A single tryptophan sits among the phenylalanines, valines and leucine of the binding site on this zinc-responsive transcriptional regulator from Pirellulaceae. Beside this largely helical, hydrophobic patch runs a polar C-terminal tail. The binder is an antibody Fv, with its heavy chain (HC) and light chain (LC) each numbered sequentially. All structures and outcomes here are computed, and none comes from an assay.

Target sequence: MSVDERQAKPRFIDMLRVGEAADFLGVCKETLRNWDRSGKLVPKRNPVTGYRYYKQEDLERFFKKVVEERGDA

Starting binder: VH: QVQLQESGPGLVKPSETLSLTCAVSGYSITSGDDWGWIRQPPGKGLEWIGSISYTGKAYYNPSLKSRVTISVDTSKNQFSLKLSSVTAADTAVYYCAGIDRRSQYPFNWGQGTLVTVSS VL: QSVLTQPPSVSAAPGQKVTISCSGSSSIFRLVGVSWYQQLPGTAPKLLIYDNNKRASGIPDRFSGSKSGTSATLGITGLQTGDEADYYCGTITILEPLVFGGGTKLEIK

A model of the two together, with the target as the first chain:
Amino acid sequence: MSVDERQAKPRFIDMLRVGEAADFLGVCKETLRNWDRSGKLVPKRNPVTGYRYYKQEDLERFFKKVVEERGDA
Amino acid sequence: QVQLQESGPGLVKPSETLSLTCAVSGYSITSGDDWGWIRQPPGKGLEWIGSISYTGKAYYNPSLKSRVTISVDTSKNQFSLKLSSVTAADTAVYYCAGIDRRSQYPFNWGQGTLVTVSS
Amino acid sequence: QSVLTQPPSVSAAPGQKVTISCSGSSSIFRLVGVSWYQQLPGTAPKLLIYDNNKRASGIPDRFSGSKSGTSATLGITGLQTGDEADYYCGTITILEPLVFGGGTKLEIK
């Protein structure tokens, strides 16, 4: 592993921006923004830019929760 | 033997409401599975319209959601479809189906009924 | 922009084997079960496969299903003229509990 790789690991590494998260879940970006506003799926925010970042694991967990709630009738 | 049978008018005028009923026999509509409607325009593919549980919780295709209502009548062991403001694009064979609640696959289908939207 | 993509048609001779693909457009496809349906001419669809690889009751073992990554496959061996039909895949998405592919016409020549 190079020195540059160790020094270049930003705090948002391996996270998805809102567009990438939307593509992952198969929704539009506004759906993700609505879920953030409603508290259903809250991203990490870059404190300087305000940009939304999502962990893939959190997206997968959220999907499974939505599917499970359909079956809980 | 689970059997599903669609009924309703085969001809509907544009701008009116399409209304269909599915009678379920050999299986209780309250057995914990979902019940749904799927349509197929002539010569085209399958499109899921919506599903409803025996408790009345419904899910609808987002492209149709503003025009669709699905309801259950447990006393008659039936469920129904209403699709408002129809156009020629709504002409299709309409199938009712039993849908596995857990994995959401249609495990049994009615024979289908053609509904034509024409003046 | 299709959620599920299938080839429009495939063809093979009696006794041969064929595969029909179904590709998911989003990564969520890796996490969901795929179902397959046979629609003989003039009839309602019939469930063949659910949960990727489980055969519905009464479906012979020459029908098989598998899924790897974002692609699912229906396999049919020992093709018979009665297998000539349209075949659909289905799955769930986060917004819809049921979505279908565009269908694949199997021609037996």

In the starting model, LC Ile28, Leu31, Val32 and Ile92 gather around target Phe63, while LC Ile94 lies against target Leu25, Trp35, Phe62, Phe63 and Val66. HC Tyr59 and Arg101 meet the tail at target Arg70 and Gly71. Each candidate is made from, and compared with, the best design so far, called the reference.

The binder is first modified through HC D100R, and its predicted affinity rises. Neither aspartate nor arginine at this CDR-H3 position touches the target consistently, so contacts do not explain the gain. The charge reversal may act indirectly, perhaps on loop shape. This candidate becomes the reference.

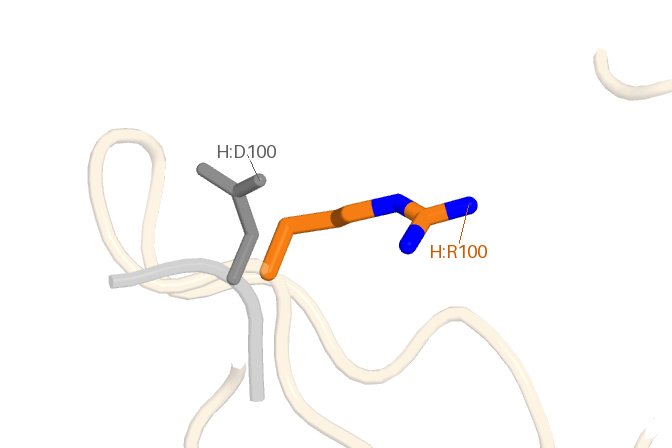
HC D100R, with no target residue near enough to draw; close-ups show old side chains in gray, new ones in orange and target residues in blue. The close-ups each come from a single predicted structure, whose polar contacts are dashed; only those that persist from model to model count as bonds in the text.

For variant LC I28L/L31G/P97A, computed affinity falls far below the reference. In the reference, LC Ile28 rests on target Phe24 and Phe63, LC Leu31 on target Glu60, and LC Pro97 on target Arg70. The variant cannot be placed reliably. Lost nonpolar surface and looser loops are plausible causes, though no single replacement can be blamed.

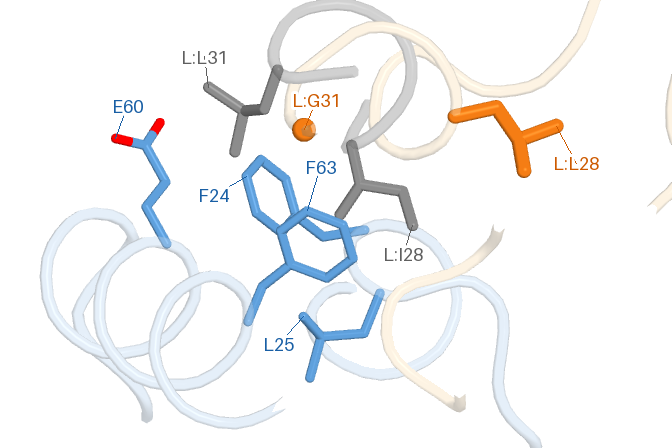
LC I28L/L31G overlaid on the earlier pose, with target Phe24, Leu25, Glu60 and Phe63.

When HC S53Y is applied, binding should persist about unchanged. Where serine made no stable contact, the CDR-H2 tyrosine reaches target Ala73, and HC Arg101 gains a hydrogen bond to the backbone of target Asp72. Contacts at the tip of a probably mobile tail seem to be worth little. The reference stands.

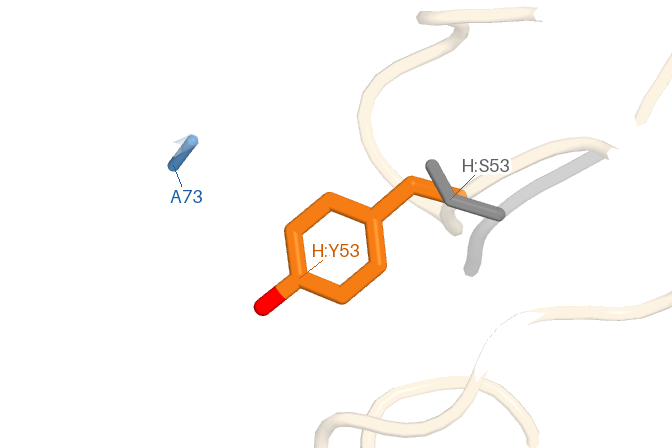
HC S53Y beside target Ala73.

HC Y59N/R101K with LC I94R sharply reduces predicted binding. The model yields no dependable complex. The HC replacements alter side chains lying along the tail, but the likeliest culprit is LC Arg94, which would bring a charge into the hydrophobic pocket beside target Trp35.

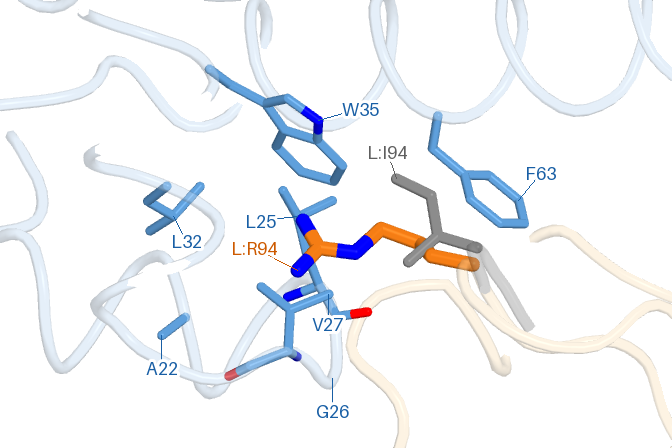
LC I94R overlaid on the earlier pose, with target Leu25, Val27, Trp35 and Phe63 among the residues drawn.

Through HC K57R/R101L and LC P97T, the binder's modelled affinity drops steeply. HC Lys57 only grazed target Glu69, whereas HC Arg101 lay on target Gly71 and Ala73, and LC Pro97 on target Arg70. The new arrangement is uncertain. This is a second loss involving the proline, whose ring may brace CDR-L3, but again it is not replaced alone.

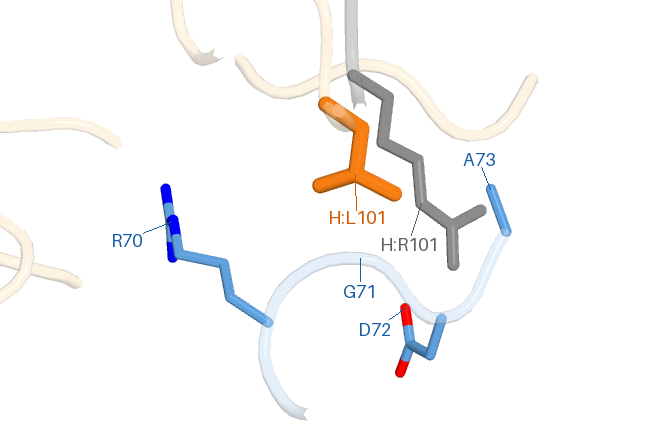
HC R101L with target Arg70, Gly71, Asp72 and Ala73.

Variant HC R101N roughly matches the reference in predicted affinity. The shorter asparagine keeps the contact with target Gly71 and gives up Ala73. Arginine's length and charge thus appear dispensable, which shifts suspicion for the two preceding losses toward the other replacements. The reference is retained.

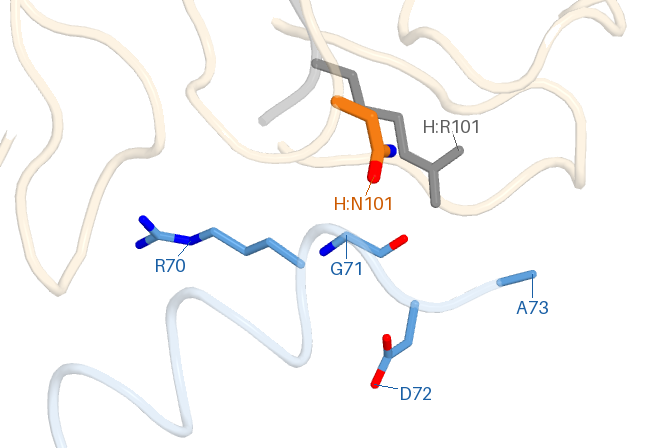
HC R101N with target Arg70 through Ala73.

With HC S53Y/T55S/F107D applied, the hold on the target should strengthen. HC Tyr53 again meets target Ala73, and HC Arg101 again bonds to the target Asp72 backbone. HC position 55 brushes Ala73 before and after, and HC position 107 makes no lasting contact. Since S53Y alone was neutral, the gain presumably needs one or both of its companions, for reasons the contacts leave open. All three are carried forward.

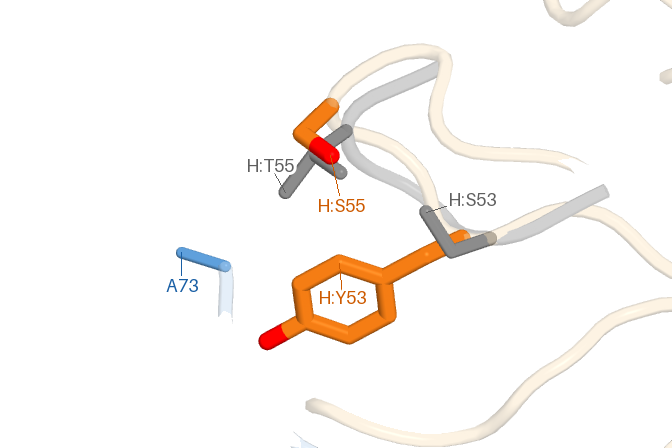
HC S53Y/T55S near target Ala73.

The computed effect of HC Y53N with LC S26T/L31G is much weaker binding. LC Thr26 settles on target Phe24, but LC Gly31 has no side chain to cover target Glu60 and Phe63, and LC Ile28 loses target Leu25. HC Asn53 scarcely reaches target Ala73. L31G has now appeared in two large losses, suggesting that the leucine helps seal the hydrophobic patch.

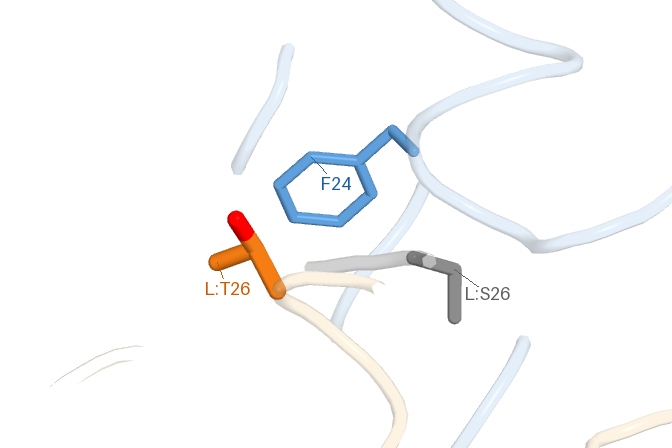
LC S26T by target Phe24, with the old binder overlaid on the new pose.

Modified through HC K57R and LC I28N/L95G, the binder loses much of its predicted affinity. No trustworthy pose emerges. HC Lys57 had bonded to the target Glu69 backbone, LC Ile28 had covered target Phe24, Leu25 and Phe63, and LC Leu95 had covered target Val27. A polar amide and a glycine are probably poor substitutes on such oily surfaces.

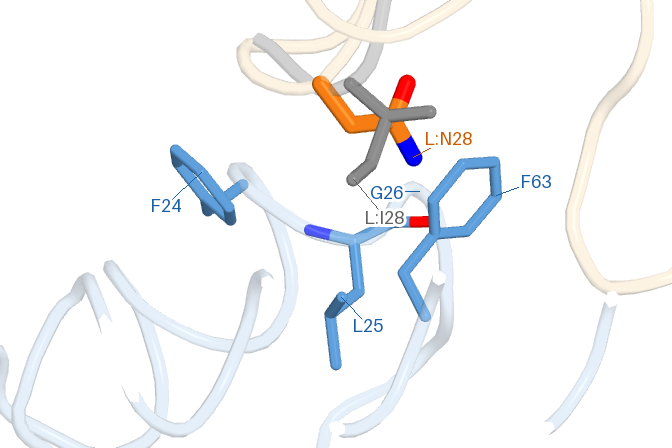
LC I28N overlaid on the earlier pose, with target Phe24, Leu25, Gly26 and Phe63.

Variant LC L95P shows a large decrease in computed affinity. Leucine rested on target Val27, and with proline the binder finds no convincing position. This single replacement shows that the site is sensitive. Proline both shortens the side chain and constrains the backbone, which may also displace neighbouring LC Ile94.

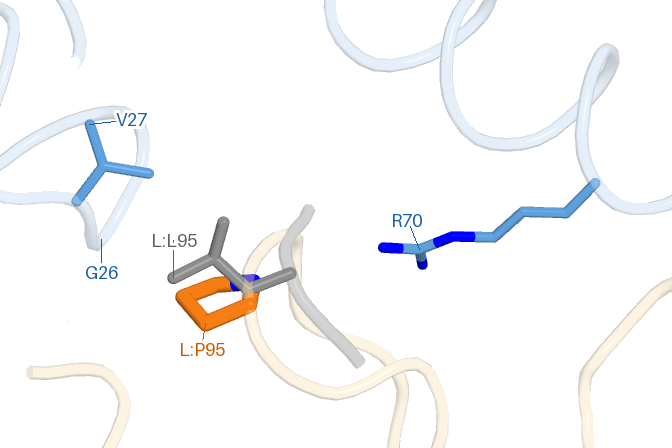
LC L95P with target Gly26, Val27 and Arg70.

When LC S27I/T93D/E96Y is applied, binding should weaken markedly. The contacts offer little explanation: LC Ile27 still meets target Phe24, LC Asp93 keeps the backbone hydrogen bond to target Arg70, and LC Tyr96 skims that arginine as glutamate did. New hydrogen bonds even appear, to target Gly26 and Asp72. A carboxylate beside the hydrophobic CDR-L3 tip may be costly.

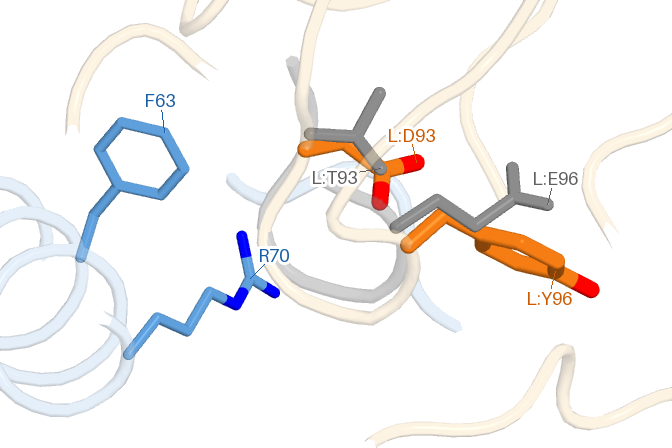
LC T93D/E96Y with target Phe63 and Arg70.

HC Y53F leaves predicted binding essentially as it was. Either ring lies on target Ala73, so the hydroxyl seems unimportant in this pose. A new bond from HC Lys57 to the target Asp72 backbone brings no evident benefit, and the reference keeps its tyrosine.

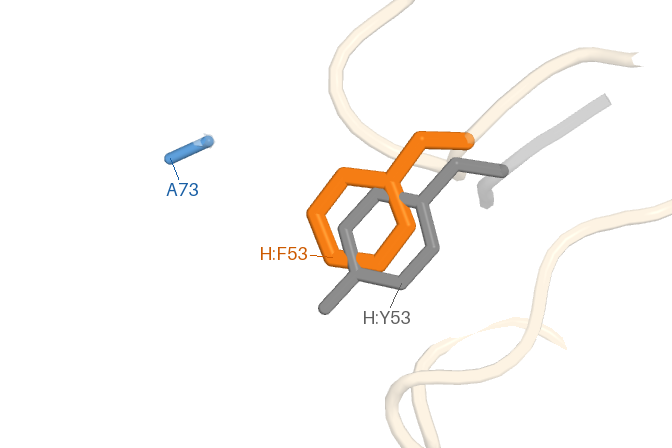
HC Y53F beside target Ala73.

Through HC D34S and LC A56P/I92Y, modelled affinity rises. Only LC position 92 touches the target, where tyrosine retains isoleucine's partners, Phe63 and Val67, and may cover them more broadly. The tail contacts also rearrange. HC Tyr53 moves from target Ala73 to Arg70 and Gly71, and HC Ser55 bonds to the Gly71 backbone as HC Arg101 lets go. Credit cannot be divided among the three replacements, which together enter the reference.

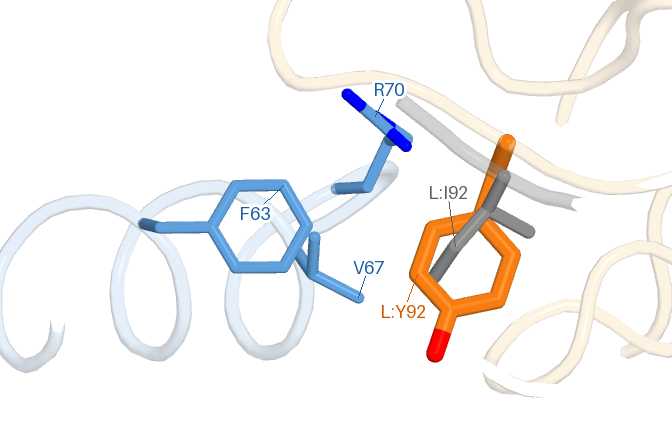
LC I92Y with target Phe63, Val67 and Arg70.

For variant LC I28F/L31R/I94V, predicted affinity decreases. LC Phe28 loses both its packing and its backbone hydrogen bond with target Phe24. LC Arg31 leaves target Glu60 and Phe63 for Phe24, and the smaller LC Val94 no longer reaches target Leu25 or Phe62. New hydrogen bonds to target Asp23 and Arg70 apparently cannot repay the poorer hydrophobic fit.

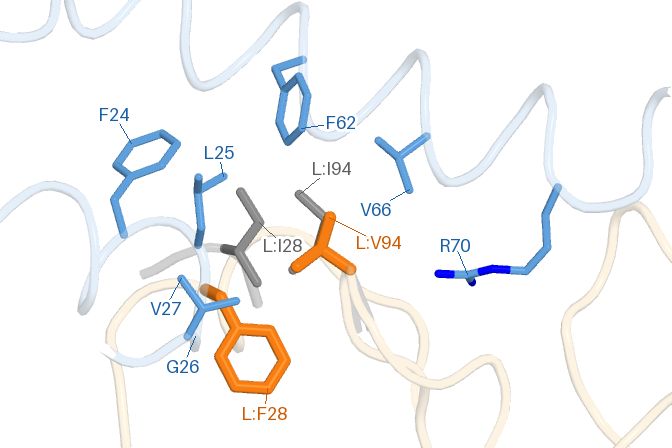
LC I28F/I94V with target Phe24, Leu25, Phe62 and Val66 among the residues drawn.

With HC K57R and LC I94F/L95I, binding is expected to weaken greatly. LC Phe94 keeps all of isoleucine's partners and adds target Val27, but LC Ile95 loses leucine's close fit against target Val27 and Trp35. The ring may crowd its neighbour, or branching near the backbone may not suit position 95. HC Arg57 adds a bond to the target Asp72 backbone, and its share in the outcome is unknown.

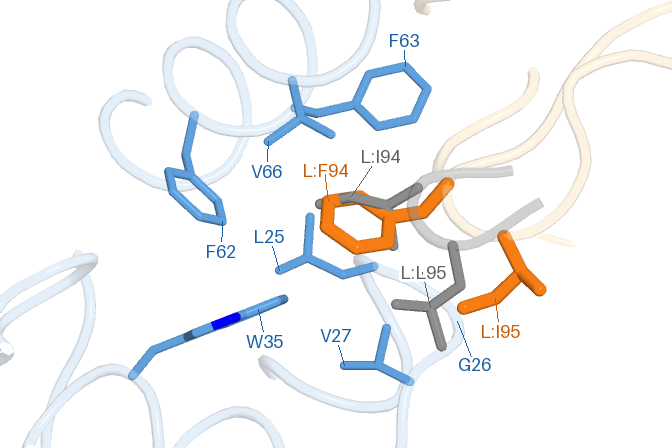
LC I94F/L95I with target Leu25, Val27, Trp35 and Phe63 among the residues drawn.

HC A58T leaves computed binding much the same. Neither residue at this CDR-H2 position engages the target, which probably explains why the added bulk is tolerated. It is not carried forward.

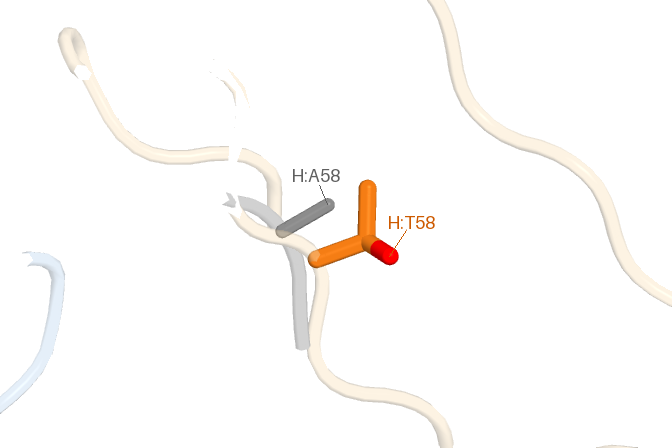
HC A58T, with no target residue close enough to draw.

Through LC G33D the binder gains a negative charge, and its predicted affinity holds about steady. Although this CDR-L1 position follows LC Val32, neither glycine nor aspartate makes sustained contact with the target. The reference is unchanged.

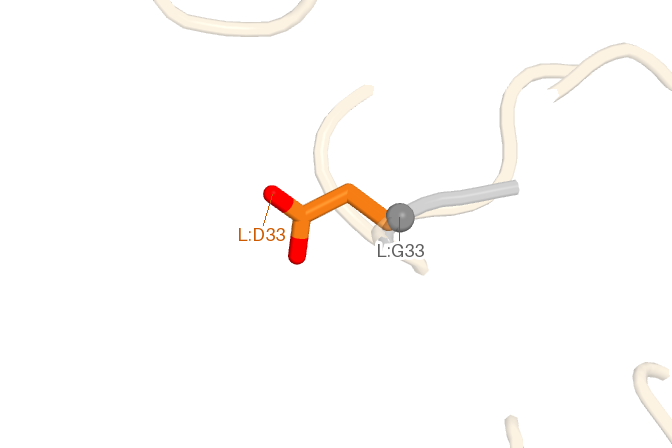
LC G33D, with no target residue within drawing range.

Variant HC Y53E has lower modelled affinity than the reference. Glutamate bonds to the target Gly71 backbone but gives up the ring's contact with target Arg70, while HC Ser55, Lys57 and Tyr59 all lose interactions with Gly71. Since serine was tolerated here earlier, the trouble may be less the missing ring than a negative charge near target Glu69 and Asp72.

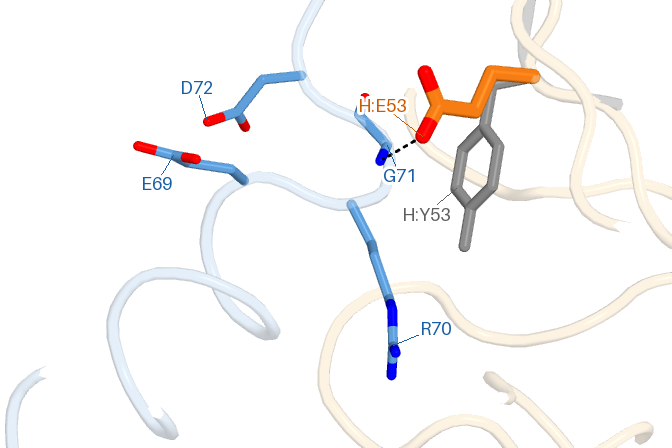
HC Y53E with target Glu69, Arg70, Gly71 and Asp72.

The best design overall therefore carries HC D34S/S53Y/T55S/D100R/F107D and LC A56P/I92Y. It is predicted to bind far better than the start, with a confidently modelled interface.

Final binder: VH: QVQLQESGPGLVKPSETLSLTCAVSGYSITSGDSWGWIRQPPGKGLEWIGSIYYSGKAYYNPSLKSRVTISVDTSKNQFSLKLSSVTAADTAVYYCAGIRRRSQYPDNWGQGTLVTVSS VL: QSVLTQPPSVSAAPGQKVTISCSGSSSIFRLVGVSWYQQLPGTAPKLLIYDNNKRPSGIPDRFSGSKSGTSATLGITGLQTGDEADYYCGTYTILEPLVFGGGTKLEIK

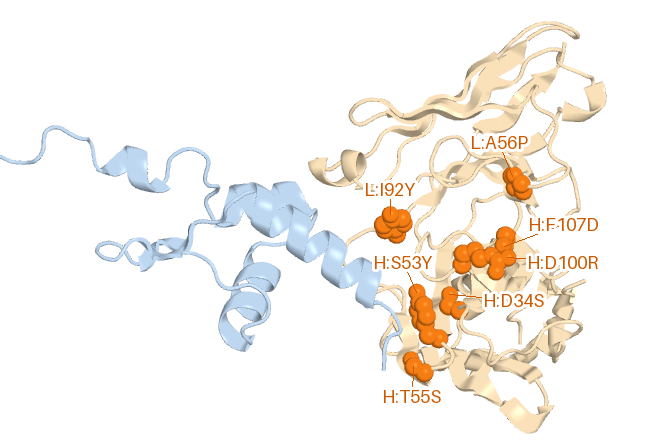
The final complex, with the target in pale blue, the binder in pale orange and side chains that differ from the start as orange spheres.

For this target, the predictions favor a closely fitted hydrophobic light chain. LC Ile94 belongs in the pocket formed by target Leu25, Trp35, Phe62, Phe63 and Val66, with LC Leu95 against Val27 and Trp35. LC Ile28, Leu31, Val32 and Tyr92 surround target Phe63, and backbone hydrogen bonds to target Phe24 and Arg70 secure the edges. Along the tail, the preferred arrangement sets LC Pro97 and the rings of HC Tyr53 and Tyr59 on target Arg70, with HC Ser55 and Lys57 at Gly71. HC positions 58 and 101 and LC position 33 allow some latitude, and positions outside the interface can still matter, as HC Arg100 shows. The clearest things to avoid are proline at LC 95 and glutamate at HC 53. Combined replacements also argue against shrinking, enlarging or adding polarity to the hydrophobic anchors at LC 28, 31, 94 and 95, and extra hydrogen bonds at the rim are not predicted to make up for disturbing them.